# Variants of a minibinder against methylated-DNA–protein-cysteine methyltransferase

The target was a bacterial methylated-DNA–protein-cysteine methyltransferase.

Target sequence: MYQASLDSPLGPVTVCSDGEAICQVSFDQSGATGKTSCTVLDRALEQLEAYFQGRLQQFDLPLRPRGTAFQQQVWQQLNTIGFGKLASYGDIARAIQNPKGVRAVGMANSRNPLGIIIPCHRVIGSNGTLTGYAGGLDKKVWLLRHEGSWQK

Starting binder sequence: MPSYRPGEKLPPREARRLVRIMRRRIRRIKNGAKRQLLRHMLRFFKKHPRARFLRELEMDIARAQ

Backbone model:
Amino acid sequence: MYQASLDSPLGPVTVCSDGEAICQVSFDQSGATGKTSCTVLDRALEQLEAYFQGRLQQFDLPLRPRGTAFQQQVWQQLNTIGFGKLASYGDIARAIQNPKGVRAVGMANSRNPLGIIIPCHRVIGSNGTLTGYAGGLDKKVWLLRHEGSWQK
Amino acid sequence: MPSYRPGEKLPPREARRLVRIMRRRIRRIKNGAKRQLLRHMLRFFKKHPRARFLRELEMDIARAQ
């Protein structure tokens, strides 16, 4: 397992890879691992830096988020929400053909293991409210403003 | 006075001056969690002194005061 951290406007961002795909992105205080020998991890760090600088809008990385089949279905659907676009939890529930599963979609969204790269921050309440984010609502607001989809 | 485009880098001397000013403003923010997030944003602006990041930082400092 390979691990490295990137300084960002949201604090340290820690990225983990199994050598073939990205498995985790989190906002935690990681120790300085300094390990950057994995090609896919180096690509992720480069793309995240470009994203924060405003030079990249779409990630191109192999992803391996671990979760249930339902969680995987939700997370795959999140990847269709483009930079600068928003979706409601209901939109996601309908897109996975489970229109009554809005609460379950919200729970799966909150358990997204690859923050930023899988864009769970682009999902909001149908009334335009921000309901939660694993790194805190201040980070969700920053990400949405950065993408030009939120003006509040 | 000329304005900067969002992606345009500020001159190094101006960027250094603004970092000092913003650091002092952030120090006065009472909410510790907001202050720490603003310090991360300032550190990022130091490395990438572009007008868009300055504007975002100024807005968030004002909101936290």

All complexes were computed models, and the binding outcomes drawn from them were predictions rather than measurements.

Round 1. The starting binder, the first template, received F44H/H48F and was predicted to bind more weakly. In the template, F44 on helix 2 lay against target P9, F52 and Q53, and H48 in the following loop also rested on target Q53. The variant could not be placed reliably on the target, so its contacts were unknown. Neither mutation could be blamed individually, and both were dropped.

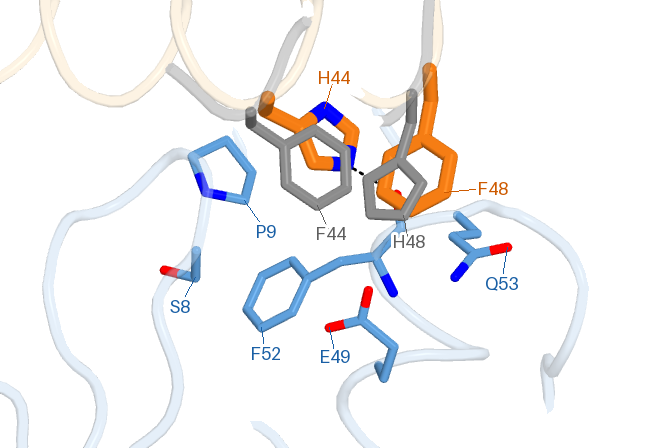
F44H/H48F near target S8, P9, E49, F52 and Q53, with old side chains in gray, new ones in orange and target residues in blue. Throughout, dashed lines are the polar contacts of just the one model drawn; the description keeps to bonds found in a majority of the models.

Round 2. With H48Q/R52H, the binder was predicted to bind far more weakly. Binder H48 had contacted target Q53, while R52 on helix 3 had hydrogen-bonded to target H146, including its backbone. A shorter histidine might not span that distance, but no dependable complex emerged to separate the two effects. The template stayed unchanged.

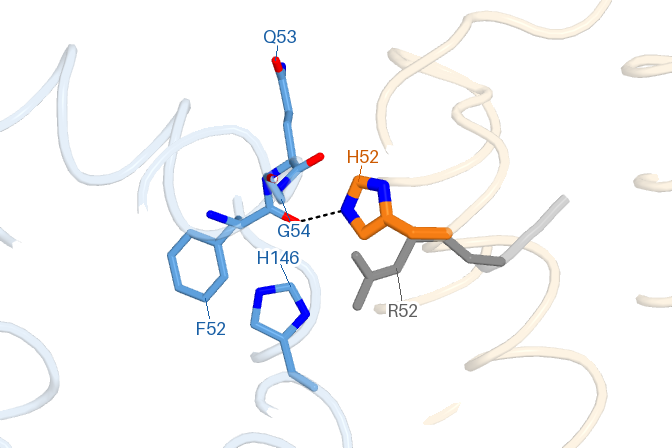
R52H beside target F52, Q53, G54 and H146.

Round 3. F53T was predicted to make the design bind much more weakly and was discarded. The binder's F53 ring, on helix 3, had leaned on target Q53. Threonine offers less surface and is less suited to a helix, either of which may have mattered, although the variant's binding geometry was uncertain.

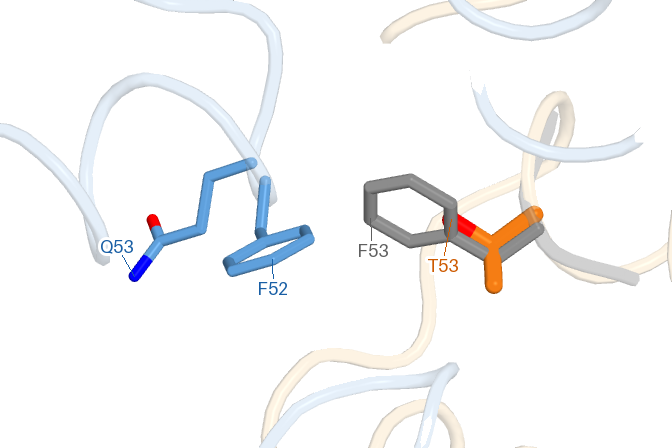
F53T overlaid on the template's pose, with target F52 and Q53.

Round 4. The M41F variant was predicted to bind more weakly. Binder M41, on helix 2, had fitted against target P9 and W142. No trustworthy arrangement was obtained for the variant, but a rigid ring plausibly suited this space less well than a flexible chain. The template kept its methionine.

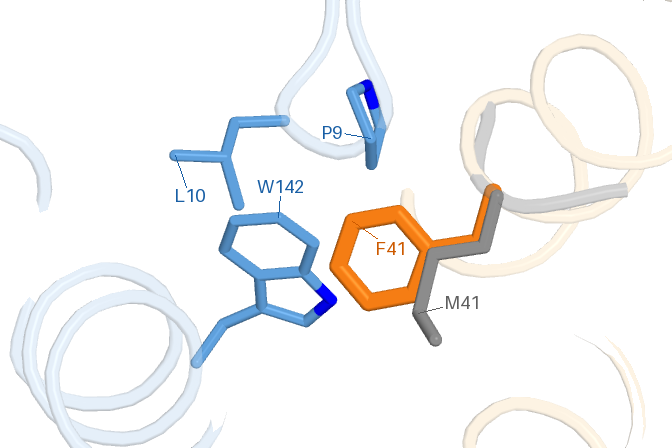
M41F superimposed on the template's pose, near target P9, L10 and W142.

Round 5. F44L gave a design predicted to bind far more weakly, and it was set aside. Leucine kept the position hydrophobic, yet the binder no longer had a well-defined placement. This suggested that target P9, F52 and Q53 favored the broad, flat face of phenylalanine over hydrophobicity alone.

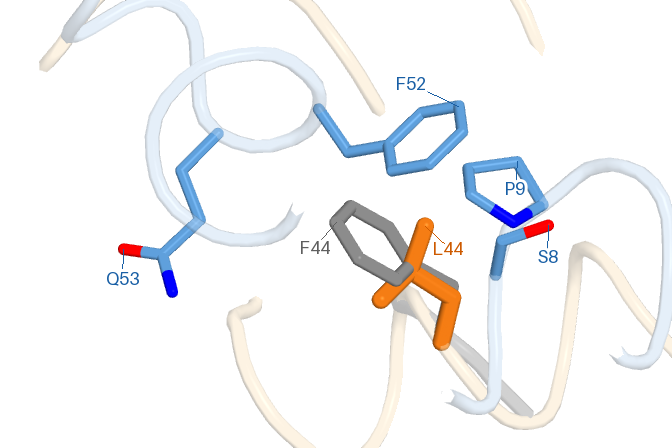
F44L laid onto the template's pose, with target S8, P9, F52 and Q53.

Round 6. Carrying F44K, the binder was predicted to bind much more weakly. Lysine replaced the ring covering target P9 and F52 with a flexible, charged chain, probably a poor partner for those nonpolar residues. Its contacts could not be assigned with confidence, and binder F44 was retained.

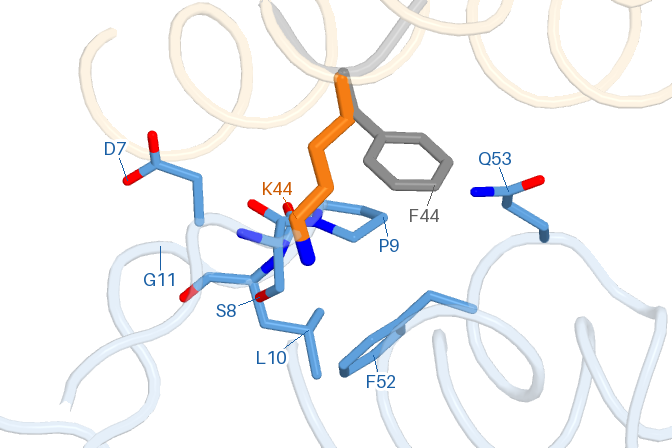
F44K overlaid on the template's pose, among target D7 through G11, F52 and Q53.

Round 7. The double mutant F44T/D60E was predicted to bind far more weakly and was not kept. Binder D60, on helix 3, had formed a salt bridge with target R145. Glutamate preserved that charge, whereas threonine removed the ring at binder position 44. The earlier rounds made the missing ring the likelier cause, but without a reliable complex a cost from D60E remained possible.

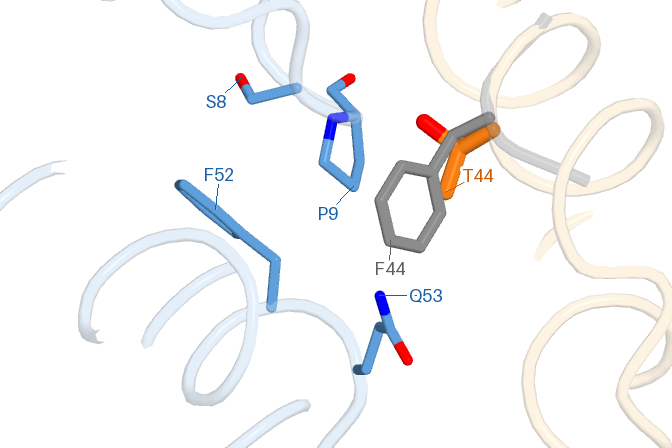
F44T placed on the template's pose, beside target S8, P9, F52 and Q53.

Round 8. With E56Y, the design was predicted to bind far more tightly, and it became the template. The glutamate on helix 3 had only grazed target W142 and H146, whereas tyrosine packed against both and against target R145. Its ring probably suited these aromatic side chains and the arginine's flat charged group. Elsewhere, binder L37 gained contact with target K139 and binder F53 with target W142, while binder R52 lost its hydrogen bond to the target H146 backbone.

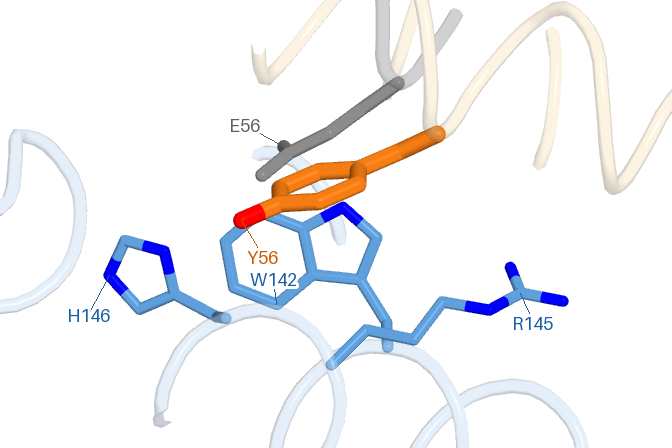
E56Y with target W142, R145 and H146.

Round 9. M41Q/M59L produced a variant predicted to bind more tightly, and both mutations were carried forward. Binder Q41 lay against target P9 and W142, and binder L59, on helix 3, against target R145, just as the methionines had. Binder Y56 gained a hydrogen bond to target H146, perhaps through a small shift in fit. The contacts did not reveal which mutation was responsible.

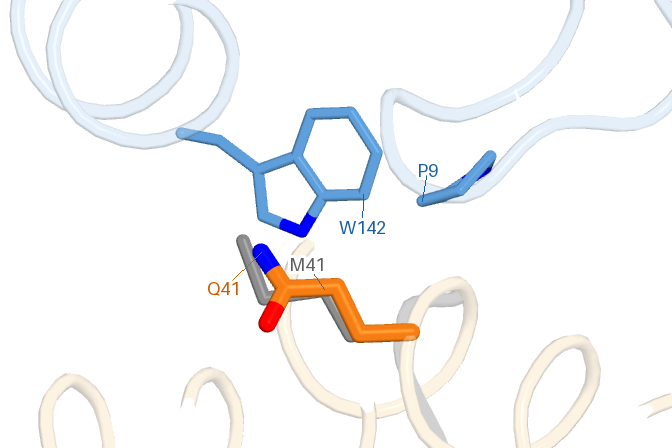
M41Q next to target P9 and W142.

Round 10. After A64F, the binder was predicted to bind more tightly, making this variant the template. The alanine near the end of helix 3 had made no consistent contact, while phenylalanine reached target D138. The larger side chain presumably extended the packed surface. Binder H40 also picked up contact with target L10.

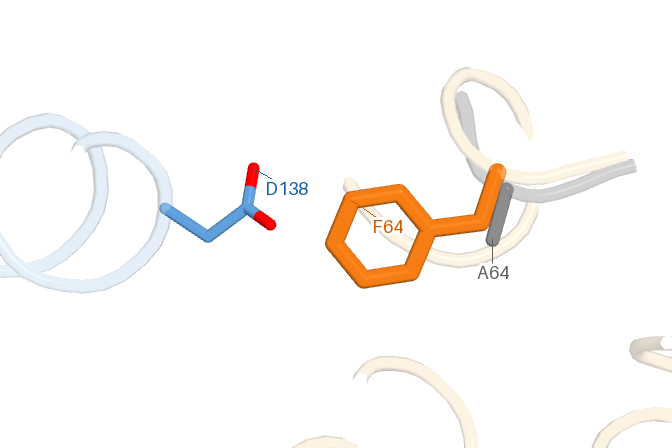
A64F beside target D138.

Round 11. The F44I/H48K variant was predicted to bind more weakly and was rejected. Binder I44 touched target S8 and P9 but lacked the phenylalanine's contacts with target F52 and Q53. Binder H48 had hydrogen-bonded to target E49 and rested on target Q53; lysine instead formed a salt bridge with that glutamate while approaching the positively charged target R55. Lost packing, repulsion or both may have outweighed the new ion pair.

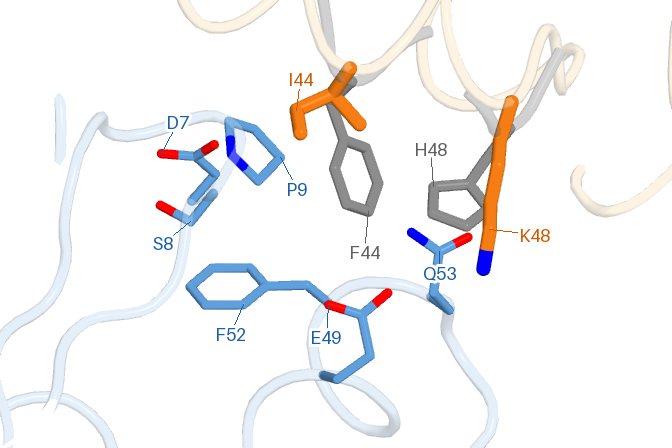
F44I/H48K among target D7, S8, P9, E49, F52 and Q53.

Round 12. Q41F was predicted to make the binder bind more weakly, so glutamine stayed. The ring still met target P9 and W142, but other contacts shifted. Binder H40 lost target L10, binder H48 lost its hydrogen bond to target E49, and binder Y56 came away from target W142. Gains elsewhere, including a hydrogen bond from that tyrosine to the target R145 backbone, apparently did not compensate. As in round 4, the ring seemed too bulky for the site.

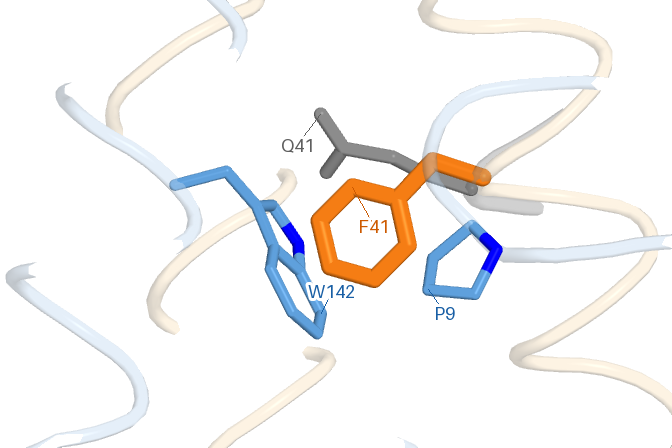
Q41F with target P9 and W142.

Round 13. L59Q left predicted binding about the same, and the template kept leucine. Both side chains lay against target R145, suggesting that this contact tolerated a polar or a nonpolar partner. An added salt bridge between binder R43 and target D7 brought no evident net benefit.

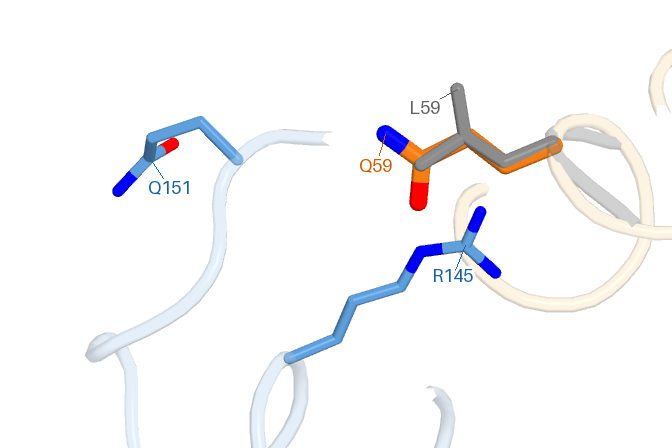
L59Q near target R145 and Q151.

Round 14. With H40N/Y56P, the design was predicted to bind far more weakly, and neither mutation was kept. Binder H40, on helix 2, had covered target L10 and G11, whereas asparagine reached only the glycine. Proline merely brushed target W142 and R145, giving up the tyrosine's packing and its hydrogen bond to target H146, and may also have distorted helix 3. Binder R52 regained its bond to the target H146 backbone. Round 8 pointed to Y56P as the larger cost, though it was not tested alone.

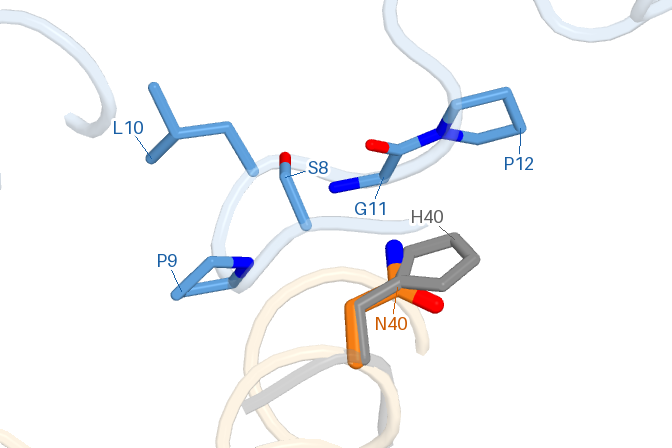
H40N alongside target S8, P9, L10, G11 and P12.

Round 15. The Q41W variant was predicted to bind much more weakly and was dropped. Tryptophan still contacted target P9 and W142, but binder H40 lost target L10 and binder Y56 lost its hydrogen bond to target H146. The penalty exceeded that of phenylalanine, consistent with a larger ring disturbing the surrounding fit more severely.

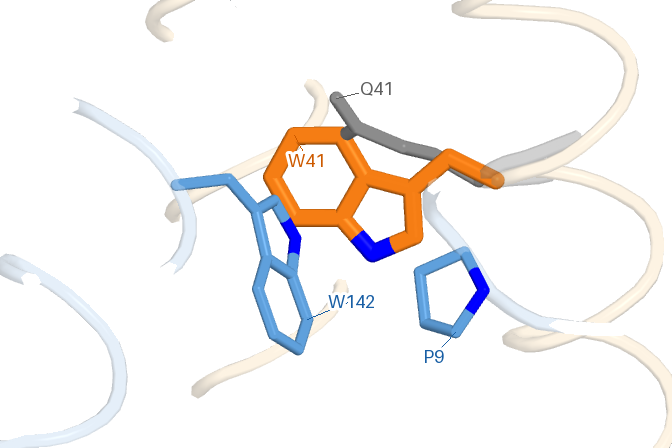
Q41W beside target P9 and W142.

Round 16. With R52Q, the binder was predicted to bind about as tightly as the template, which was retained. The arginine had only skimmed target G54 and H146, and glutamine made similarly marginal contact with target Q53. In this template the position apparently contributed little.

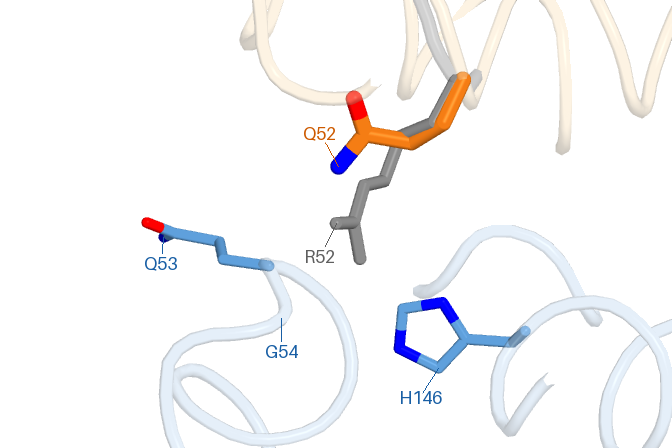
R52Q near target Q53, G54 and H146.

The best design was the round 10 template, which carried M41Q/E56Y/M59L/A64F. It was predicted to bind far more tightly than the starting binder, and its interface was modeled with confidence.

Final binder sequence: MPSYRPGEKLPPREARRLVRIMRRRIRRIKNGAKRQLLRHQLRFFKKHPRARFLRYLELDIARFQ

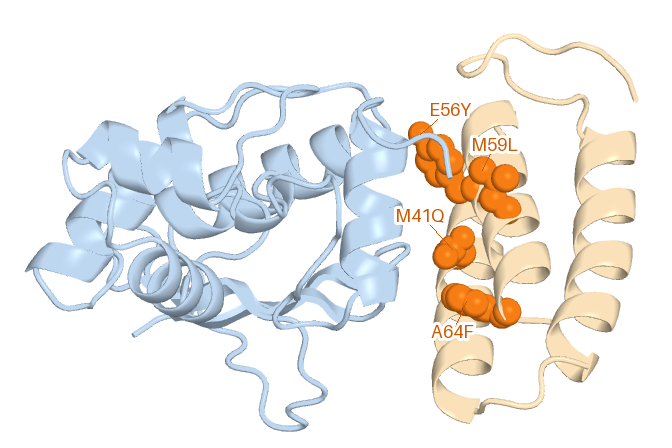
The whole final complex, with the target in pale blue, the binder in pale orange and side chains that differ from the start as orange spheres.

Overall, the predictions favored aromatic side chains on two neighboring target patches. Binder F44 covered target P9, F52 and Q53, while binder Y56 engaged target W142, R145 and H146. Binder F53 linked the patches through target Q53 and W142, and binder F64 extended the interface at target D138. At binder position 41, facing target P9 and W142, a slender, flexible chain such as glutamine or methionine was preferred.

Around this core, the favored model kept binder L37 and H40 on target L10, a hydrogen bond from binder H48 to target E49, and salt bridges from binder K34 and R63 to target D138 and from binder D60 to target R145. None of these supporting residues was tested alone. Binder positions 52 and 59 each tolerated glutamine in the final template. The predictions argued against replacing the rings at binder positions 44, 53 and 56, against bulky aromatics at position 41 and, less directly, against proline within helix 3.